# Minibinder design against the Pam3 gp18 domain

The target is a cyanophage baseplate Pam3 plug gp18 domain-containing protein from Morganellaceae.

Target sequence: MVGIVEIPLSPKNQQFDVQLNGINYKMRLMWRDIAGWILDIMTLDSEPIINGLPLVFGVNLLEQYCHLGFNGSLVFYGDINQQKPYRNNLGKEDRLYFVVS

Starting binder sequence: QYYRRLKIKTAKGEEIEYVDPFSEKEIENIRRHYERLKKSGANSPLLKLLEALVELIEEEEEEEEEEEQ

Co-folded model of the target and the binder:
Amino acid sequence: MVGIVEIPLSPKNQQFDVQLNGINYKMRLMWRDIAGWILDIMTLDSEPIINGLPLVFGVNLLEQYCHLGFNGSLVFYGDINQQKPYRNNLGKEDRLYFVVS
Amino acid sequence: QYYRRLKIKTAKGEEIEYVDPFSEKEIENIRRHYERLKKSGANSPLLKLLEALVELIEEEEEEEEEEEQ
Repeated sequence: MVGIVEIPLSPKNQQFDVQLNGINYKMRLMWRDIAGWILDIMTLDSEPIINGLPLVFGVNLLEQYCHLGFNGSLVFYGDINQQKPYRNNLGKEDRLYFVVS
Repeated sequence: QYYRRLKIKTAKGEEIEYVDPFSEKEIENIRRHYERLKKSGANSPLLKLLEALVELIEEEEEEEEEEEQ
């Protein structure tokens, strides 16, 4: 009964529109040499909602933002034997999911 | 082949289903991780994700067994 949605990514800086739990957002994803992949979430008009979310494995990236009405969890998941993300694994072994509440 | 069901909506509200097969390594890692986390008793978004992925994997395994008969 739990719905999941993958947000398809590729290993490049990118910006795209996505619908999460019925609400449209704009996402921007940037690779930073030290921090890894950094996600920004914005309105469709590019007004910031959340800036600077690092893609960290295995946690709800939206845990501190439940008051913003996402009504779901954003989980970055990959190879459990890998302790740090590699840039080129994005969209292949390392994938971003939205888990609908 | 094993599939994940992926639903993506555009700004127009269209729903696109994307299906991508799991590798054998991904299947084993997902199952092992699910069992470990389930034993810990945590009810977390990660556990919910892993439960959904295991269900998809088990559906595909049942289909493969039927085809082989």

All structures and binding outcomes here are computed predictions, untested by experiment.

## The binder's loop and helix faces

Step 1 changes R to L at position 5 and G to Y at position 13, two binder loop sites without lasting target contact. Binding is expected to stay level, so the starting design remains the parent sequence. Neither new residue engages the target, although other loop residues now meet target V5 and E6.

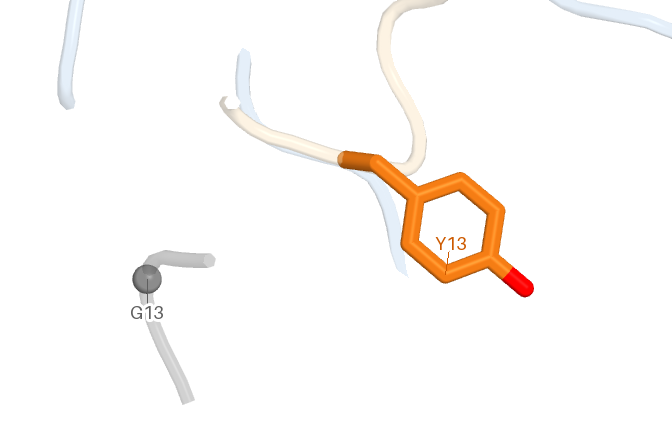
G to Y at position 13, with the old residue gray and the new orange; target residues, blue in the close-ups, are too distant to appear here. These views use one predicted model apiece and draw its polar contacts as dashes; the description keeps to bonds found in a majority of the models.

Step 2 changes D to Y at position 20, a loop site with no stable partner, and L to W at position 53, where helix 2 touches target Y97. In simulations, the variant binds far less favorably than the parent sequence. No reliable pose emerges. Tryptophan may be too bulky, but either substitution could be responsible.

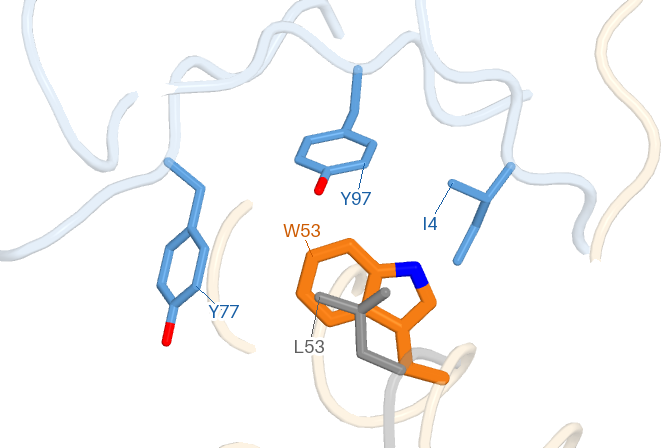
L to W at position 53, with target I4, Y77 and Y97.

Step 3 changes I to Y at position 8, which grazes target E6, and A to G at position 52, which rests on target I4. The binder is predicted to perform like the parent sequence. The tyrosine reaches target P8 while the glycine only brushes target V2 and I4, so gain and loss may cancel.

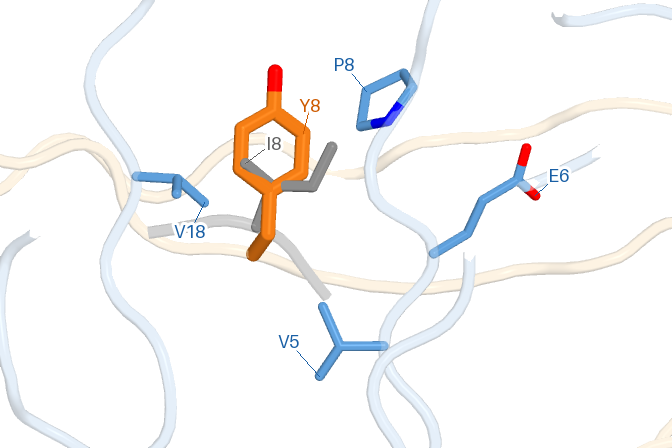
I to Y at position 8, with target V5, E6, P8 and V18.

Step 4 changes T to I at position 10, an unengaged loop site, and N to I at position 29, where helix 1 meets target I80. Expected binding is about unchanged. Binder I10 finds target P8, but binder I29 only skims target Y77 and I80, perhaps another even trade.

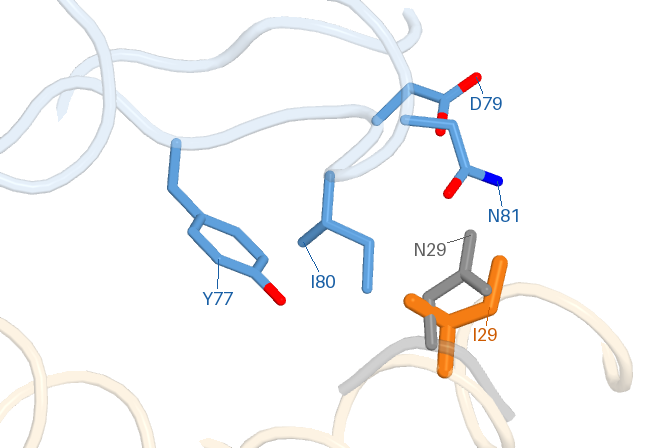
N to I at position 29, with target Y77, D79, I80 and N81.

Step 5 changes I to L at position 8, which lightly touches target E6. The modelled variant binds as favorably as the parent sequence. Leucine settles against target I4, apparently adding too little to matter.

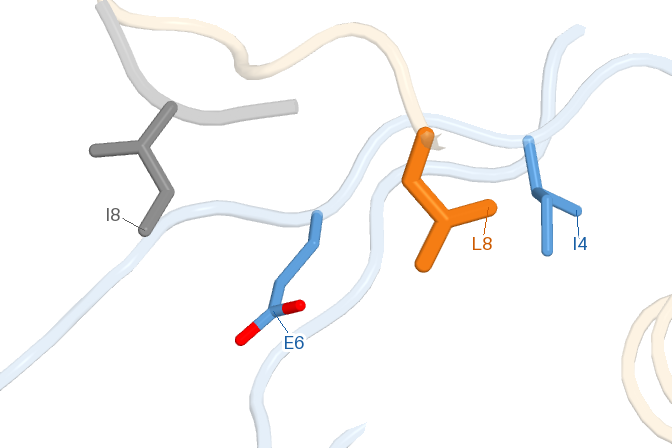
I to L at position 8, with target I4 and E6.

Step 6 repeats I to L at position 8 and adds L to I at position 49, where helix 2 sits among target I4, V75, Y77, Y97 and V99. The binder is predicted to underperform the parent sequence and cannot be placed with confidence. Since the loop substitution is neutral alone, position 49 is the likely cause. Isoleucine branches closer to the backbone and may fit this hydrophobic patch poorly.

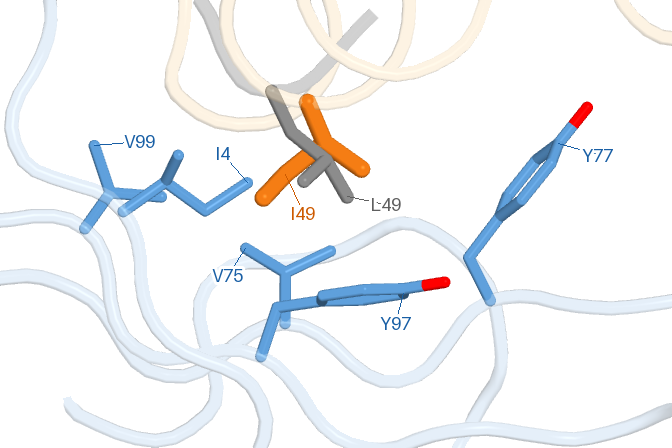
L to I at position 49, with target I4, V75, Y77, Y97 and V99.

## Around target Y77 and the neighboring strands

Step 7 changes D to Q at position 20, which lacks a steady partner, and N to Q at position 29, which touches target I80. Binding is expected to increase, and this variant becomes the parent sequence. Binder Q29 hydrogen bonds to target Y77 and the G78 backbone while lying against D79 and I80. Binder Q20 and F22 meet target R95, the former also through a backbone hydrogen bond. The longer amide at 29 plausibly reaches partners that asparagine cannot, though both substitutions may contribute.

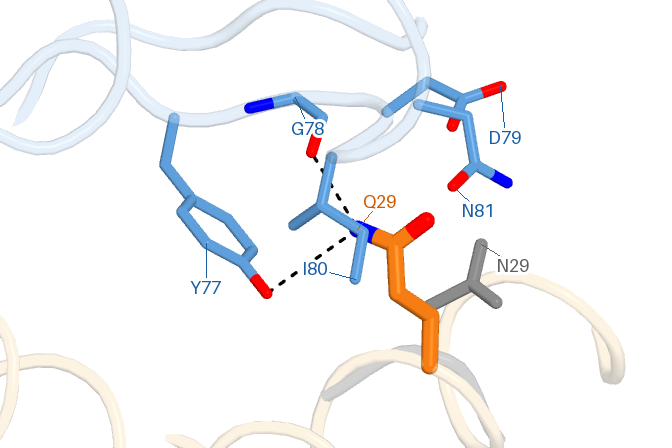
N to Q at position 29, with target Y77, G78, D79, I80 and N81.

Step 8 changes P to F at position 45, which contacts target N60 and S73, and L to Y at position 49, on the hydrophobic patch. The simulated variant binds far less favorably than the parent sequence. It has no dependable pose, possibly because the larger rings crowd helix 2 off the target's strands.

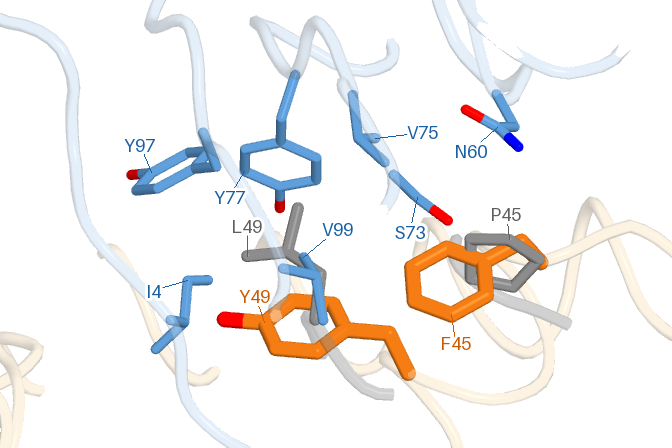
L to Y at position 49 and P to F at position 45, with target residues including N60, S73, V75 and Y97.

Step 9 changes Q to E at position 20, beside target R95, and P to T at position 45, beside target N60 and S73. Predicted performance falls below that of the parent sequence. The glutamate forms a salt bridge with target R95, and the threonine keeps proline's partners while adding target V75. These contacts do not readily explain the decline.

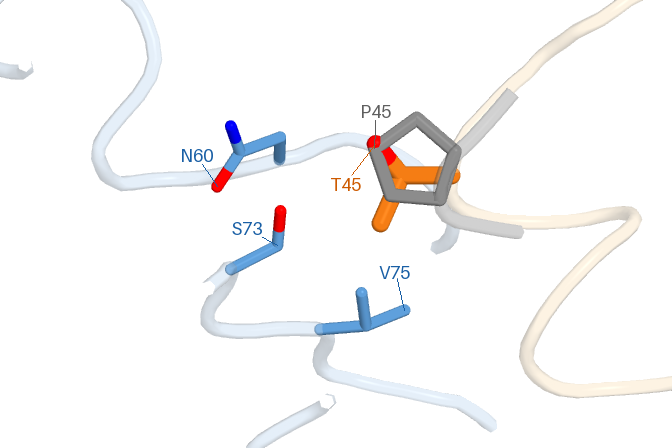
P to T at position 45, with target N60, S73 and V75.

Step 10 changes L to V at position 49, on the hydrophobic patch, and L to M at position 50, against target Y77. Binding is expected to decrease sharply, and the binder's placement becomes uncertain. Valine may underfill the space leucine occupies, although methionine's effect cannot be separated.

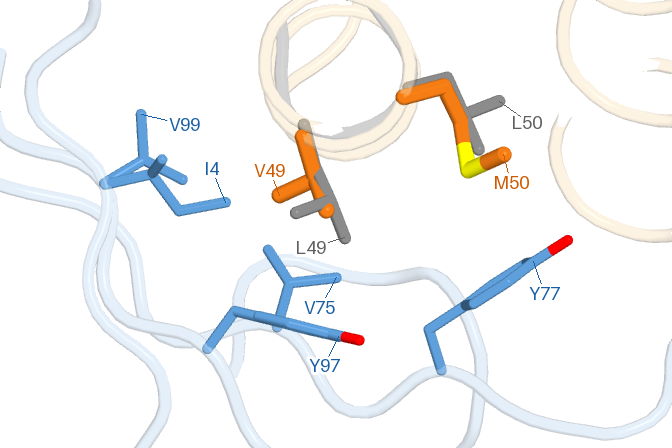
L to V at position 49 and L to M at position 50, with target I4, V75, Y77, Y97 and V99.

Step 11 changes H to Y at position 33, where the helix 1 histidine hydrogen bonds to target Y77 and lies against Y77 and I80. In the model, binding is far less favorable. Tyrosine keeps only the contact with target I80, suggesting that histidine's compact polar ring is particularly suited to Y77.

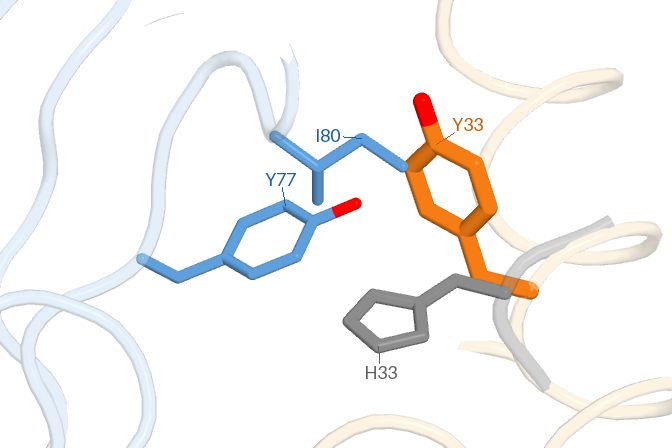
H to Y at position 33, with target Y77 and I80.

## Target E93, R95 and Y97, and the adjoining helix contacts

Step 12 changes F to Y at position 22, which leans on target R95, and K to R at position 25, an unengaged helix 1 site. The binder is predicted to outperform the parent sequence, and both substitutions are carried forward. Binder Y22 stays on target R95 and adds hydrogen bonds to E6 and Y97, while binder R25 forms a salt bridge with target E93. The added hydroxyl and arginine's longer reach may both help.

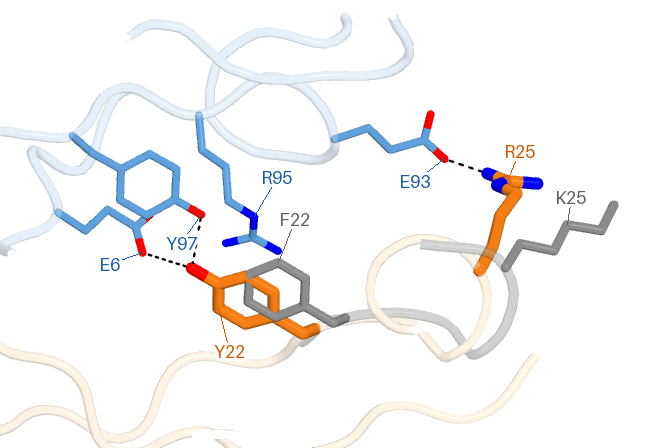
F to Y at position 22 and K to R at position 25, with target E6, E93, R95 and Y97.

Step 13 changes H to L at position 33, the partner of target Y77 and I80, and L to S at position 46, which covers target G58 and Y77. Expected binding drops steeply, with no trustworthy pose. Leucine cannot supply histidine's hydrogen bond and serine offers little nonpolar surface, so both may loosen the hold on target Y77.

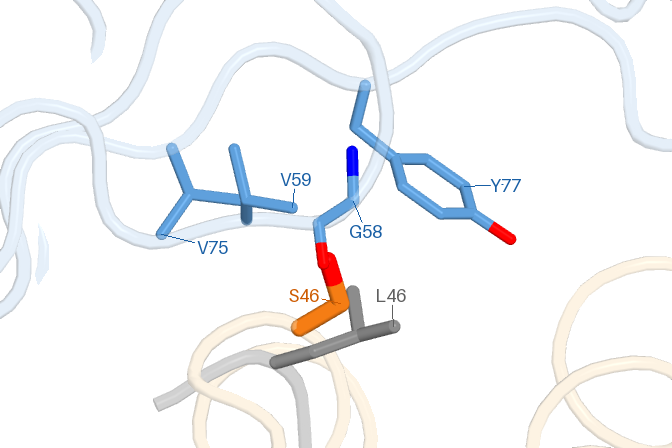
L to S at position 46, with target G58, V59, V75 and Y77.

Step 14 changes L to R at position 53, which now contacts target I4 and Y97. In simulations, the variant binds far less favorably and finds no convincing arrangement. A long, charged side chain probably suits this nonpolar site poorly.

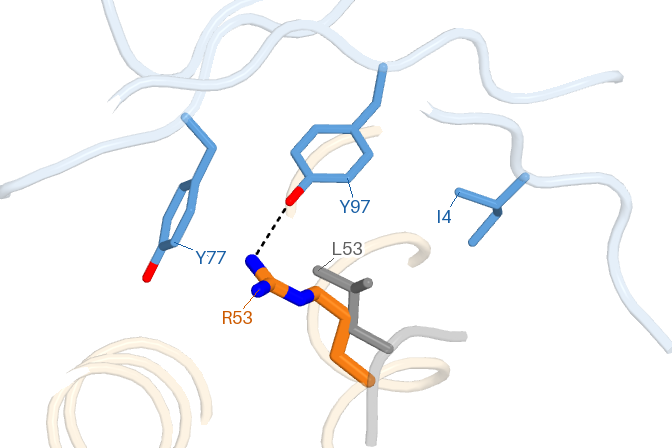
L to R at position 53, with target I4, Y77 and Y97.

Step 15 changes E to M at position 26, where helix 1 forms a salt bridge with target R95. The binder is predicted to outperform the parent sequence and replaces it. Methionine lies along target E93 and R95, and binder R25 gains a salt bridge with target D79. Nonpolar packing, with less negative charge near these acidic residues, may be worth more than the lost ion pair.

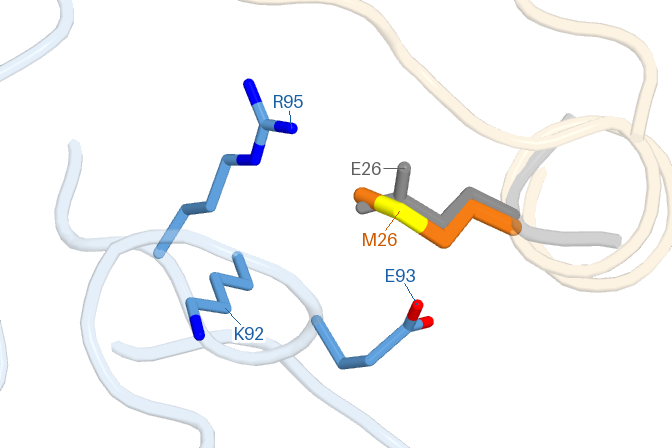
E to M at position 26, with target K92, E93 and R95.

## The binder's loop along target E6

Step 16 changes Y to F at position 22, removing the hydroxyl that bonds to target E6 and Y97. Binding is expected to decrease. Phenylalanine still meets target R95, but those hydrogen bonds disappear, as does the backbone bond between binder K9 and target E6. This isolated reversal suggests that the hydroxyl helps in its own right, perhaps partly by positioning the loop.

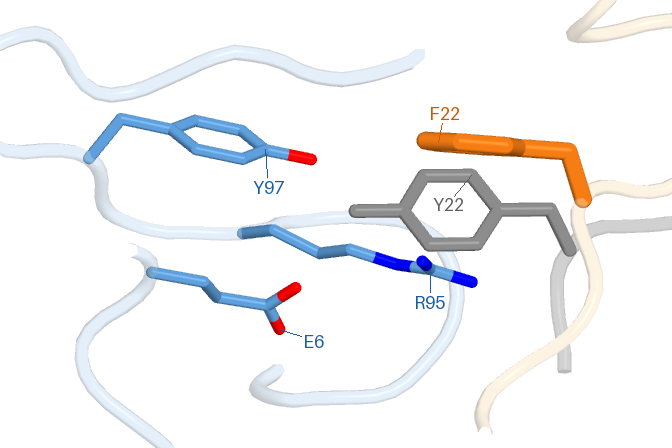
Y to F at position 22, with target E6, R95 and Y97.

Step 17 changes K to P at position 9, whose backbone pairs with that of target E6, and T to D at position 10, against target P8. The modelled variant binds less favorably than the parent sequence. Both contacts survive and proline adds target V5, but binder Y22 loses its bond to target E6, while binder I8 and M26 leave target Y97 and R95, respectively. The cost may therefore arise away from the substituted sites.

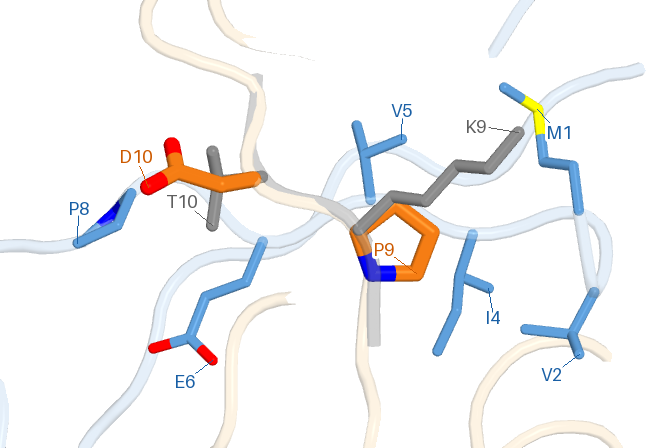
K to P at position 9 and T to D at position 10, with target residues including V5, E6 and P8.

Step 18 combines K to P at position 9, beside target E6, with H to E at position 33, which bonds to target Y77. The binder is predicted to underperform the parent sequence. Glutamate touches only target I80, and the indirect losses of step 17 recur. Losing histidine's hold on target Y77 is a plausible contributor, as with the other substitutions there.

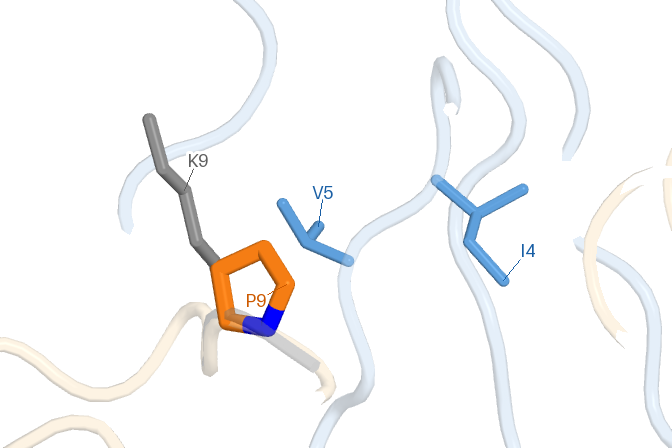
K to P at position 9, with target I4 and V5.

Step 19 pairs K to P at position 9, again beside target E6, with L to F at position 47, a helix 2 site without lasting target contact. Expected binding stays level, and the parent sequence is retained. Proline preserves the backbone bond and phenylalanine remains unengaged, though binder H33 loses contact with target I80. Proline alone therefore seems unlikely to explain the previous two declines.

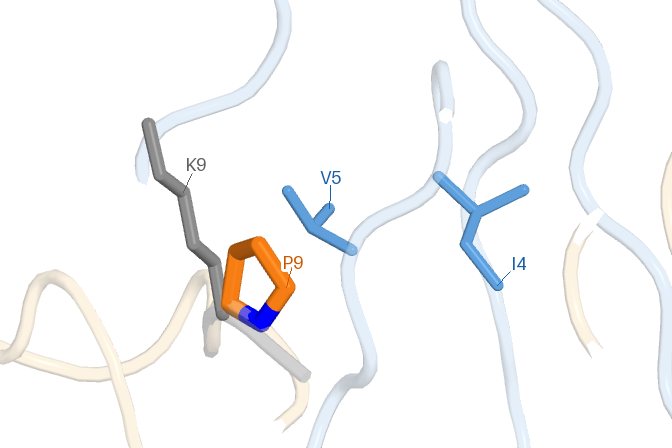
K to P at position 9, shown beside target I4 and V5.

## The whole interface

The best design comes from step 15 and is predicted to bind far better than the start, with a confidently modelled interface. It carries D to Q at position 20, F to Y at 22, K to R at 25, E to M at 26 and N to Q at 29.

Final binder sequence: QYYRRLKIKTAKGEEIEYVQPYSERMIEQIRRHYERLKKSGANSPLLKLLEALVELIEEEEEEEEEEEQ

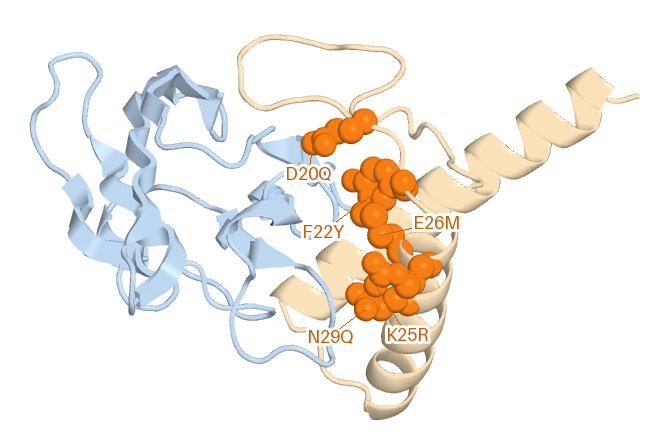
The final complex, with the target pale blue, the binder pale orange and side chains that differ from the start as orange spheres.

The predictions favor a leucine face on binder helix 2, at positions 46, 49, 50 and 53, covering target I4, V75, Y77, Y97 and V99, with binder P45 at its edge. Shape appears to matter at 49, where even isoleucine seems costly. Arginine at 53 is disfavored, as are the tested combinations that put aromatic or smaller residues on this face.

On helix 1, the predictions favor hydrogen bonds to target Y77 from histidine at 33 and probably glutamine at 29. Every variant replacing that histidine fares worse. Near target D79, E93 and R95, they favor methionine over glutamate at 26, alongside arginine at 25, although the arginine and both new glutamines are never tested alone.

In the binder's loop, they favor tyrosine at 22, linking target E6 and Y97, while positions 9 and 11 pair with the target's backbone. Position 8 appears more tolerant. Extra loop contacts alone bring no predicted benefit, so the modelled results argue against pursuing them at the expense of binder Y22, H33 or the leucine face.